Q: Which surface of the major tail protein does this 65-residue minibinder cover? Here are the two chains.
Target: MANPGPKMLNTANRRLDWVPTIANMKSPTAAELNAGVNLTCRVTVANYQFGITGTNIVTDPSPCDSIEAGAPGMDTLEAGFDMFRFKTTAQDIPWTTFTGKDIPGFLVERIGQVADGEDPADIPYAAADEVAIMDVLTLSPRTLSPATAGYEKFNQSFAPQAFEPRAIVAGP
Starting binder: SYYFSRSSSRARRMLIRLRNYIRRLRRSGDGEEFARLAIERFRYFIREYRRRYGEDLSYLLDFDQ

In silico complex, binder last:
Amino acid sequence: MANPGPKMLNTANRRLDWVPTIANMKSPTAAELNAGVNLTCRVTVANYQFGITGTNIVTDPSPCDSIEAGAPGMDTLEAGFDMFRFKTTAQDIPWTTFTGKDIPGFLVERIGQVADGEDPADIPYAAADEVAIMDVLTLSPRTLSPATAGYEKFNQSFAPQAFEPRAIVAGP
Amino acid sequence: SYYFSRSSSRARRMLIRLRNYIRRLRRSGDGEEFARLAIERFRYFIREYRRRYGEDLSYLLDFDQ
């Protein structure tokens, strides 16, 4: 087997945004995405949950089948993050953004697709980027108890409504 | 979508909470583009509410009330 090339690292390789409006989830515009709140450096990797966590297998064999073939059923989606608190109100963007439950919006995740040496959080979304988009409602923010020395955090979780795992960004 | 799949009262509650959220964003002054786009989504939801339930909630677009 020929060498498939280098694997992609999973550290410092994602951008995550909270976006108020996307007209077409299969083809969001860069303008829509870049107007969001950049959460990338405001969440911790602990308890990072975004995407499909399972898919049911549906079976309905016919009298002609010699085996019970399965078909894909419903996907189980999850979205939730532990977010940092920051010292000043102007800095404390997660807390001023997520103020209560039942707020509709979109979570957008881009994996990679930036040049070597670039910080993914700093690179705006651009045409032809591939992103995952989840249409969600907020759940109540939950302040987390401190476990050991560390930063103050709260959990912000979401009720998924729809998911487009491989949307292609349209210009601008 | 969960927004409009169950009852008019749940959909209306979501609209009121989104309206209050937008009002907070406008008062802060930061994220003016975000707030403008959130308002566009709110208008879409008002149209969908009217289409599904027959009630016109456009009066909620006056965020200064």

A: It covers a face built largely from strands, where the target shows Trp18, Asp102, Ile103, Pro104, Phe106, Asp135, Leu137 and Gln161. Loop residues, including Pro20, Thr21, Val37, Thr99 and Lys101, border it, along with Ala35 and Thr97 from helices. The binder meets this mix of greasy patches and acidic spots with an N-terminal loop and two helices. All structures and binding outcomes discussed here are computed, not measured. The starting binder is the first template, and only a candidate predicted to be better replaces it.

Q: Could p.Ala38Ile boost the avidity of the binder for the target?

A: No, it is predicted to reduce binding, and by a large margin. Ala38 sits on the binder's second helix, where its small side chain only just reaches the target's Pro20. With Ile38 the model finds no dependable placement for the binder, perhaps because the bulkier side chain crowds this spot. The template is unchanged.

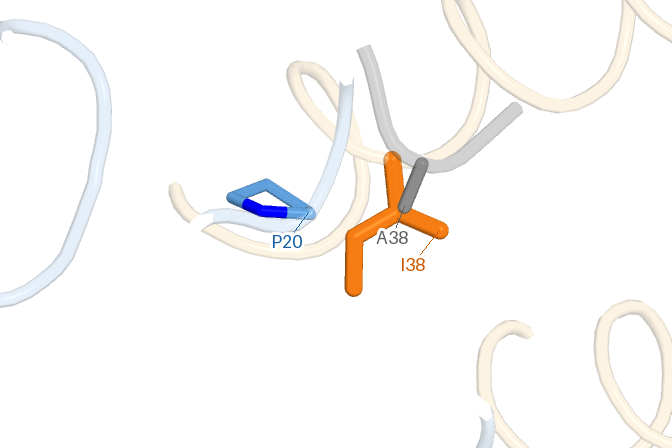
Close-up of p.Ala38Ile near the target's Pro20, with the old side chain in gray, the new one in orange and the target residue in blue. The close-ups each come from a single predicted structure, whose polar contacts are dashed; the text follows the consensus of the predictions, so the two can differ.

Q: When comparing with the template, has the p.Arg17His and p.Phe34Gln version improved binding to the target?

A: No, predicted binding has declined sharply. On helix 1, Arg17 forms a salt bridge with the target's Asp102, despite lying close to the like-charged Lys101. On helix 2, Phe34 rests against Trp18, Pro20, Gly36 and Val37. The candidate has no reliable pose. Polar Gln34 probably suits that greasy patch poorly, but the two substitutions can't be separated. The template stands.

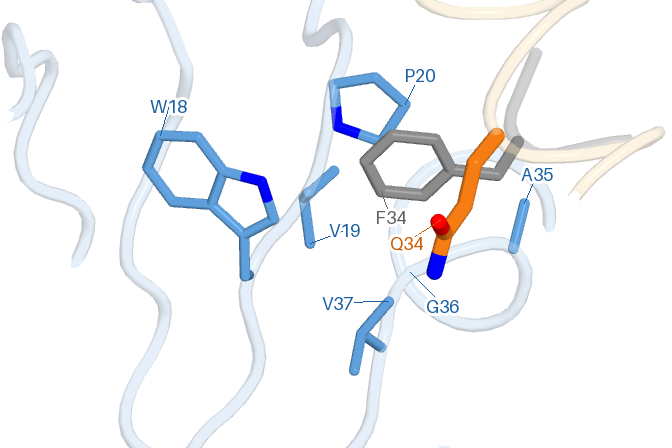
Close-up of p.Phe34Gln, laid onto the earlier design's pose, with target residues Trp18, Val19, Pro20, Ala35, Gly36 and Val37.

Q: I'm planning to introduce p.Met14Ile and p.Arg41Glu. What happens to binding?

A: Predicted binding decreases, again by a lot. Met14, on helix 1, touches the target's Pro104. Arg41, on helix 2, lies against Thr21 and Phe106 and forms a salt bridge with Asp135. Glu41 would bring a negative charge to that acidic partner, a likely source of trouble, though the pair is tested together. The model can't place this candidate with confidence, so the template remains.

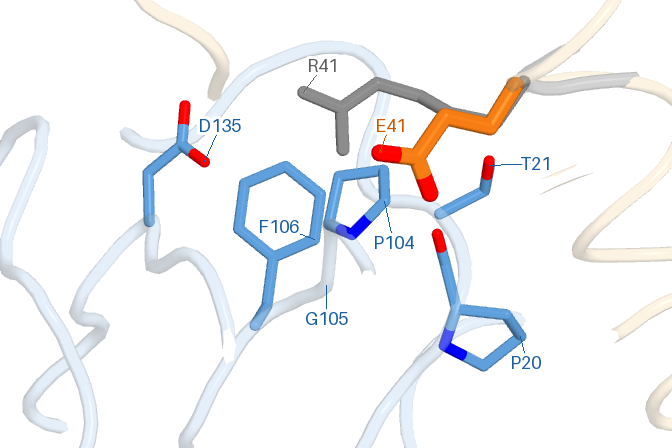
Close-up of p.Arg41Glu, laid onto the earlier design's pose, with target residues Pro20, Thr21, Pro104, Gly105, Phe106 and Asp135.

Q: After p.Met14Lys and p.Tyr21His, how well does this binder bind?

A: Probably far less well than before, by the model's prediction. Met14 contacts the target's Pro104. Tyr21, also on helix 1, hydrogen-bonds to Trp18 and to the backbone of Thr97, and lies against Ile103. Once more no trustworthy pose emerges. A charged Lys14 is an unlikely match for a proline, yet His21 could equally be to blame. The same template carries on.

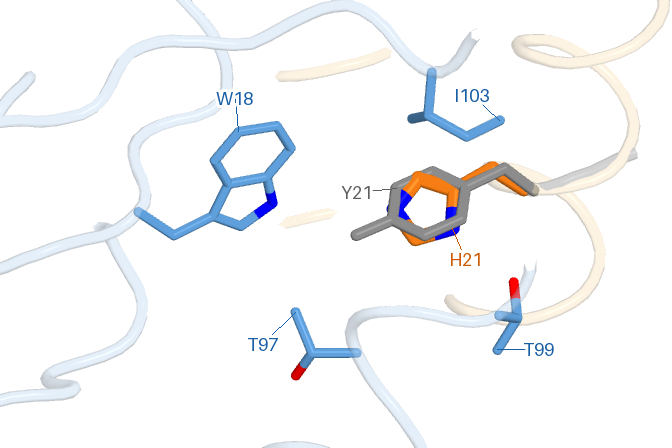
Close-up of p.Tyr21His, laid onto the earlier design's pose, with target residues Trp18, Thr97, Thr99 and Ile103.

Q: Could p.Phe34Tyr with p.Leu37Tyr boost the avidity of the binder for the target?

A: No, the pair is predicted to weaken binding heavily. Phe34 fills the patch around the target's Trp18, Pro20, Gly36 and Val37, while the backbone of Leu37 hydrogen-bonds to Thr21. The candidate loses its well-defined pose. Two larger, more polar side chains may be too much for this part of the interface, but which one matters more is unknown. The template keeps Phe34 and Leu37.

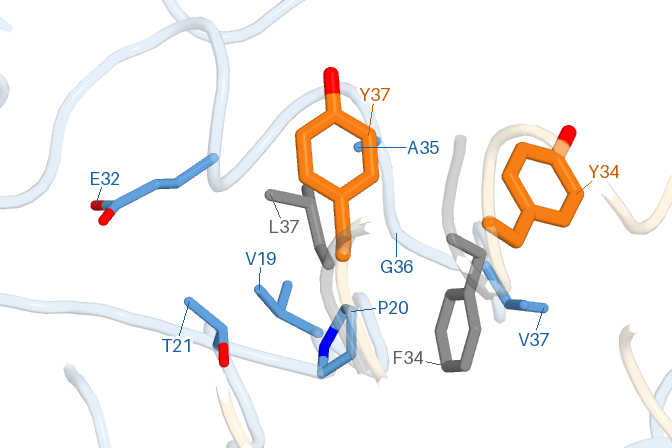
Close-up of p.Phe34Tyr and p.Leu37Tyr, laid onto the earlier design's pose, with target residues Val19, Pro20, Thr21, Glu32, Ala35, Gly36 and Val37.

Q: When comparing with the template, has the p.Leu18Phe version improved binding?

A: Yes, predicted binding has plainly improved. Residue 18 is on helix 1, and both Leu18 and Phe18 contact the target's Pro104. The partner is the same, so the gain may come from the larger aromatic surface offered to the proline. This candidate becomes the template, and Phe18 is carried forward.

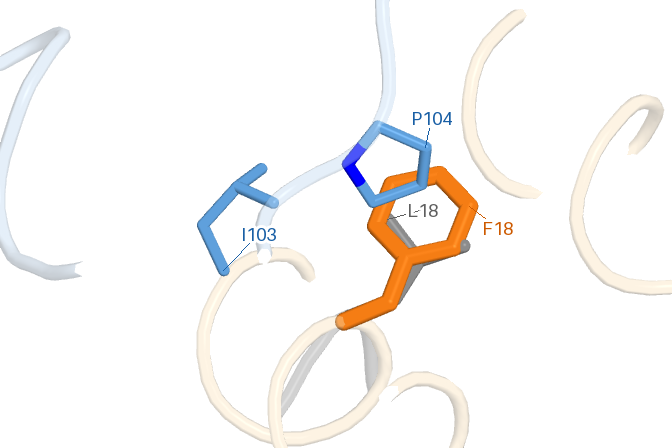
Close-up of p.Leu18Phe, with target residues Ile103 and Pro104.

Q: I'm planning to introduce p.Tyr3Met and p.Phe18Asn. What happens to binding?

A: Predicted binding decreases by a large margin. In the N-terminal loop, Tyr3 touches the target's Pro104, Asp135, Leu137 and Gln161, and hydrogen-bonds to Asp135 and to the backbone of Val136. Met3 keeps only Pro104. Asn18 still reaches Pro104, but the binder shifts and Met14 lets go of that proline. Polar Asn18 is probably a weaker partner there, though Met3 may share the blame. Neither substitution is kept.

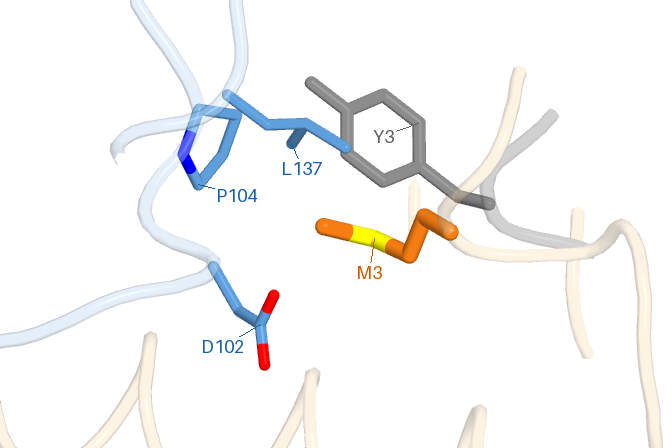
Close-up of p.Tyr3Met, with the old binder laid onto the new pose and target residues Asp102, Pro104 and Leu137.

Q: After p.Phe34Lys and p.Leu37Phe, how well does this binder bind?

A: Probably much less well than before, as modelled. In the template, Phe34 sits among the target's Trp18, Pro20, Gly36 and Val37, and Leu37 lies against Pro20 and Thr21. The model gives the candidate no dependable pose. Putting a charge in Phe34's greasy surroundings is a likely cause, but Phe37 may contribute. The template is retained.

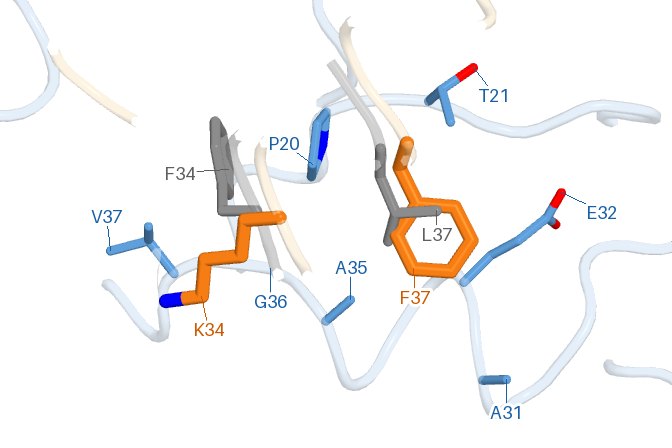
Close-up of p.Phe34Lys and p.Leu37Phe, with target residues Pro20, Thr21, Ala31, Glu32, Ala35, Gly36 and Val37.

Q: Could p.Phe18Ile together with p.Arg41Lys boost the avidity of the binder for the target?

A: No, a severe loss of binding is predicted. Phe18 covers the target's Pro104, and Arg41 pairs with Asp135 while touching Thr21 and Phe106. Lys41 keeps the positive charge, and Ile18 stays hydrophobic but gives up the aromatic ring. Even so, no firm pose results, and the contacts can't say which substitution is responsible. Phe18 and Arg41 stay in the template.

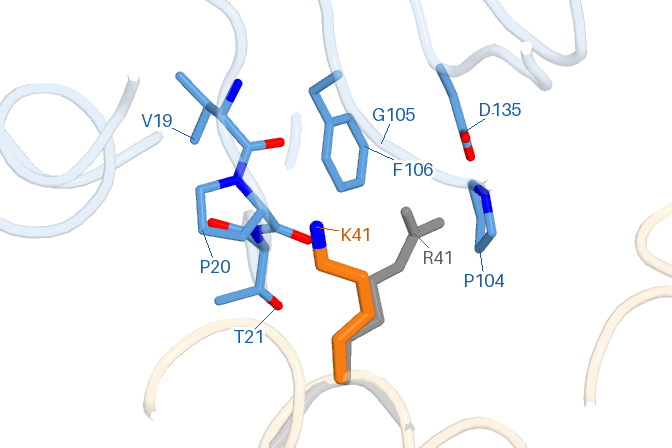
Close-up of p.Arg41Lys, laid onto the earlier design's pose, with target residues Val19, Pro20, Thr21, Pro104, Gly105, Phe106 and Asp135.

Q: When comparing with the template, has the p.Tyr2Phe and p.Phe45Leu version improved binding?

A: Yes, predicted binding has clearly improved. Tyr2, in the N-terminal loop, touches the target's Gln161 and Ala162; Phe2 keeps only Gln161. On helix 2, Leu45 holds the contact with Pro104 that Phe45 makes. Nothing in these contacts accounts for the gain, and the two substitutions can't be told apart. Both enter the new template.

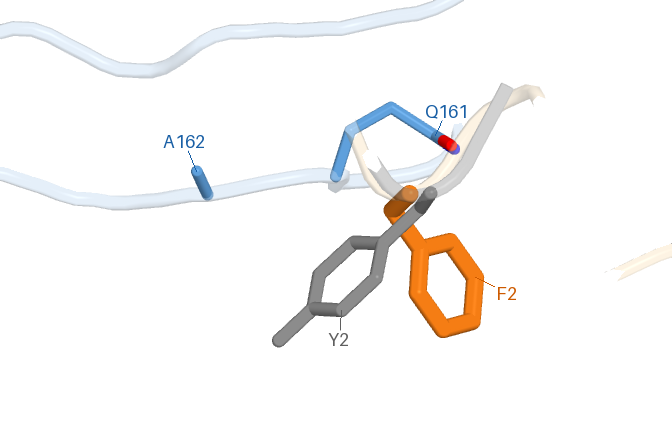
Close-up of p.Tyr2Phe, with target residues Gln161 and Ala162.

Q: I'm planning to introduce p.Phe34Trp. What happens to binding?

A: Predicted binding decreases greatly. Phe34 nestles against the target's Trp18, Pro20, Gly36 and Val37. Trp34 is also aromatic, but larger, and the model no longer settles on a pose. Since this substitution is made alone, the loss belongs to it, and size is the likeliest reason. Phe34 remains in the template.

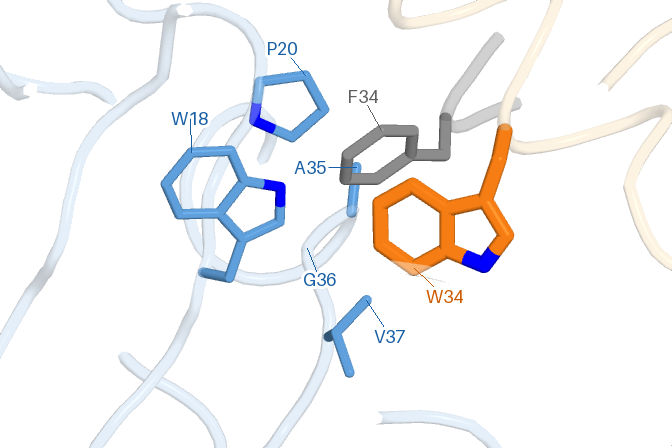
Close-up of p.Phe34Trp, with target residues Trp18, Pro20, Ala35, Gly36 and Val37.

Q: After p.Met14Ile and p.Leu37Gly, how well does this binder bind?

A: Probably better than before, with a plain predicted gain. Ile14 keeps Met14's contacts with the target's Asp102 and Pro104 and adds Leu137, a natural match between hydrophobic side chains. Gly37 has only a faint touch on Pro20 and Thr21, where Leu37 had firmer contact, and Tyr3 loses its hydrogen bond to Asp135. How much each substitution contributes is unclear. Both join the template.

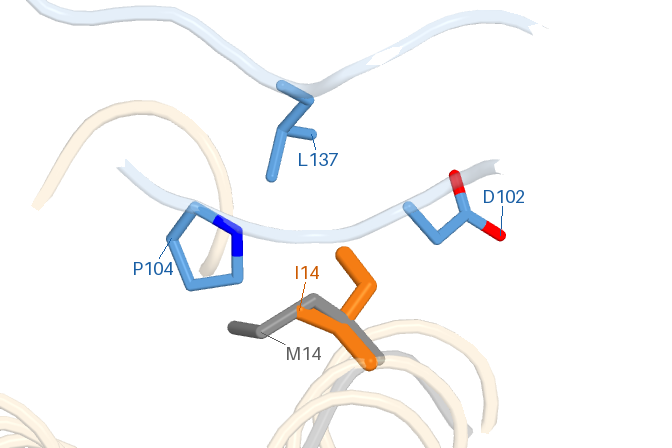
Close-up of p.Met14Ile, with target residues Asp102, Pro104 and Leu137.

Q: Could p.Arg26Lys boost the avidity of the binder for the target?

A: No, binding is predicted to stay about level. Residue 26 is on helix 1 and has no lasting contact with the target as either Arg or Lys. Exchanging one positive side chain for another away from the interface would be expected to matter little. The template keeps Arg26.

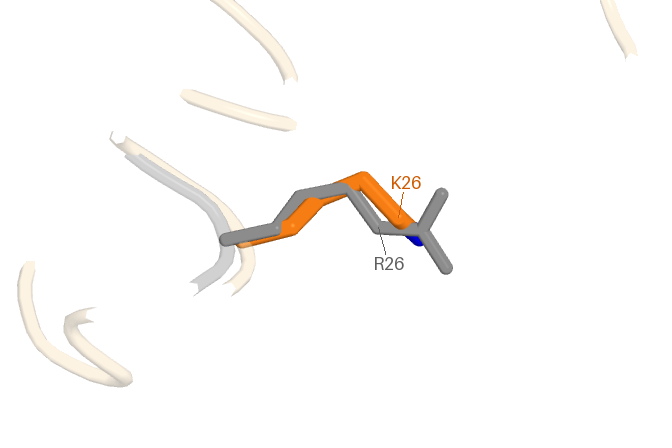
Close-up of p.Arg26Lys, with no target residue close enough to be drawn.

Q: When comparing with the template, has the p.Ile14His and p.Phe18Leu version improved binding?

A: No, predicted binding has declined steeply. Ile14 meets the target's Asp102, Pro104 and Leu137, and Phe18 meets Ile103 and Pro104. The candidate has no secure pose. His14 is more polar than its mostly hydrophobic neighbors call for, and Leu18 gives up an aromatic ring; either or both could be at fault. The template is untouched.

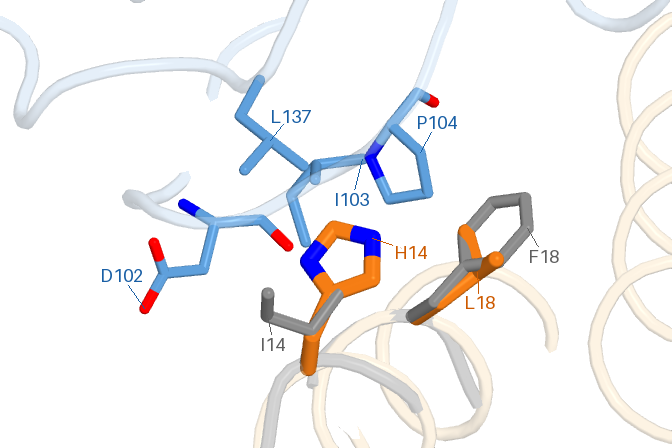
Close-up of p.Ile14His and p.Phe18Leu, laid onto the earlier design's pose, with target residues Asp102, Ile103, Pro104 and Leu137.

Q: I'm planning to introduce p.Ile14Phe. What happens to binding?

A: Predicted binding decreases substantially. Phe14 still touches the target's Pro104 and Leu137 but loses Asp102. Elsewhere, Arg17 moves off Lys101 and Leu45 off Pro104, although Tyr3 regains its hydrogen bond to Asp135. The larger ring probably disturbs its neighbors, and the regained bond doesn't seem to make up for it. Ile14 stays.

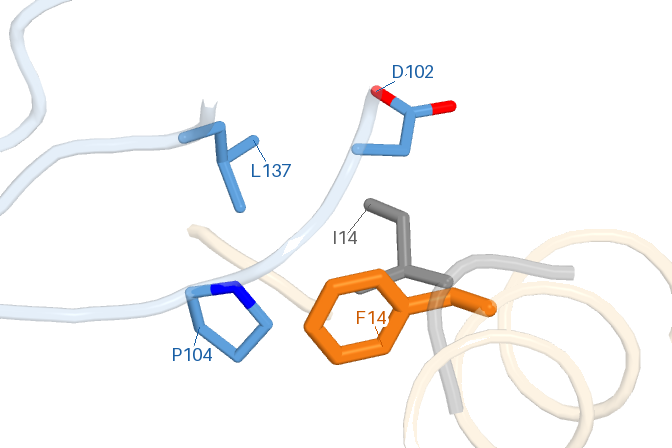
Close-up of p.Ile14Phe, with target residues Asp102, Pro104 and Leu137.

Q: After p.Phe42Leu and p.Tyr53Phe, how well does this binder bind?

A: Probably about as well as before, according to the prediction. Both positions are on helix 2, and neither has a steady contact with the target before or after. Phe2 does lose Gln161, and Arg17 loses its packing against Asp102, yet the outcome hardly moves. The template keeps Phe42 and Tyr53.

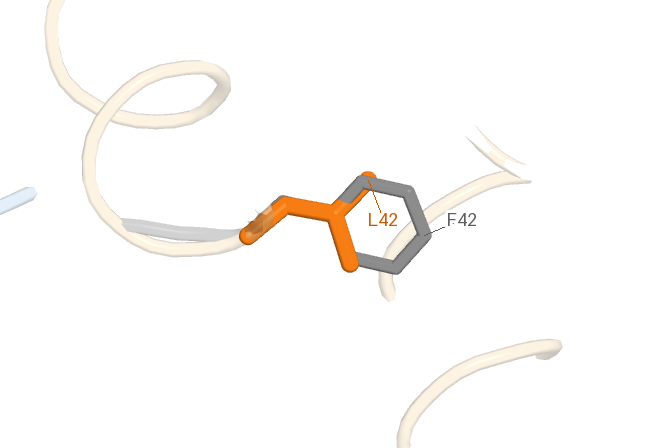
Close-up of p.Phe42Leu, with no target residue close enough to be drawn.

Q: Could p.Tyr3Met with p.Arg17Lys boost the avidity of the binder for the target?

A: No, predicted binding stays roughly level. Tyr3 touches the target's Leu137 and Gln161, while Met3 has no steady contact. Lys17 gives up Arg17's contact with Lys101 but keeps the salt bridge to Asp102, and that preserved charge may be why little changes. The template keeps Tyr3 and Arg17.

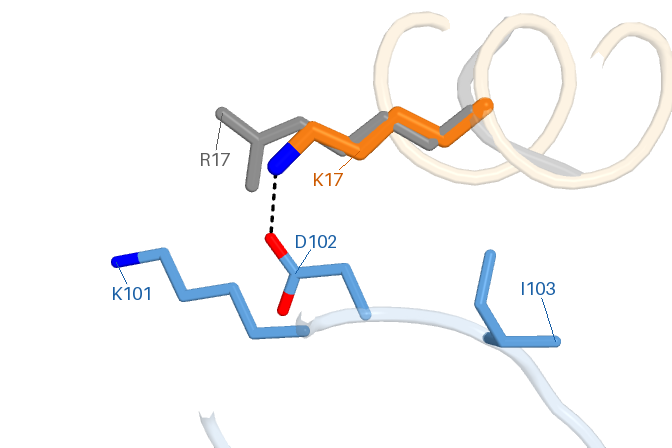
Close-up of p.Arg17Lys, with target residues Lys101, Asp102 and Ile103.

Q: Which design is best overall, then?

A: It's the template that comes out of p.Met14Ile with p.Leu37Gly. Relative to the starting binder it carries p.Tyr2Phe, p.Met14Ile, p.Leu18Phe, p.Leu37Gly and p.Phe45Leu. Its predicted gain over the start is large, and its modelled interface is confident.
Final binder: SFYFSRSSSRARRILIRFRNYIRRLRRSGDGEEFARGAIERFRYLIREYRRRYGEDLSYLLDFDQ

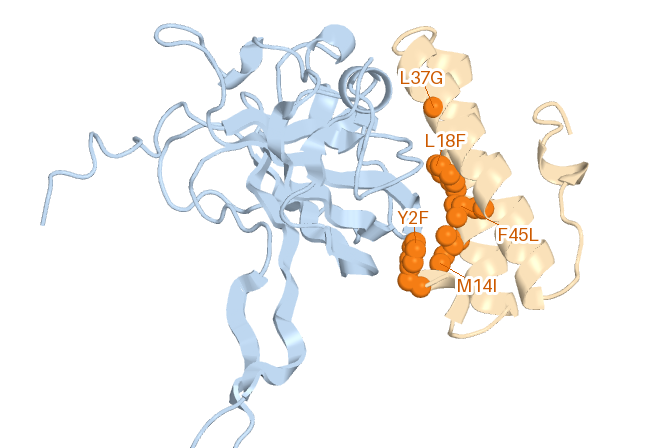
The whole final complex, with the target in pale blue, the binder in pale orange and the side chains that differ from the start as orange spheres.

Q: What does this target want from a binder?

A: The predictions favor hydrophobic contacts with well-placed positive charges around them. Position 34 looks the strictest: Phe suits the patch formed by the target's Trp18, Pro20, Gly36 and Val37. Trp is predicted to fail there on its own, and Gln, Tyr and Lys do so in company with other substitutions.

Near Pro104, Phe is favored at position 18. Leu serves in the starting binder but is predicted to be weaker, and Asn, Ile and Leu all appear in later losing pairs. Position 14 favors a mid-sized hydrophobic side chain, Ile or Met; Phe alone is predicted to be harmful, while Lys and His are doubtful because each is tested with a partner. Leu45 also serves against Pro104.

For charge, Arg41 facing Asp135 is worth keeping, since both Glu and Lys appear in losing pairs. Position 17 seems to need a positive charge for Asp102, and Lys looks acceptable. Tyr21, with its hydrogen bonds to Trp18 and the Thr97 backbone, is best left alone, though His there is tested only beside Lys14.

Around Pro20, small is the safer choice: Ala at 38, and perhaps Gly at 37, where Tyr and Phe occur only in losing pairs. Tyr3 looks less critical, as Met is tolerated beside Lys17, though it also features in a losing pair with Asn18. Positions 26, 42 and 53, away from the target, offer little to gain from the changes tried. Above all, the predictions favor avoiding extra bulk at 14, 34 and 38, and being wary of polar or charged side chains in the greasy patches.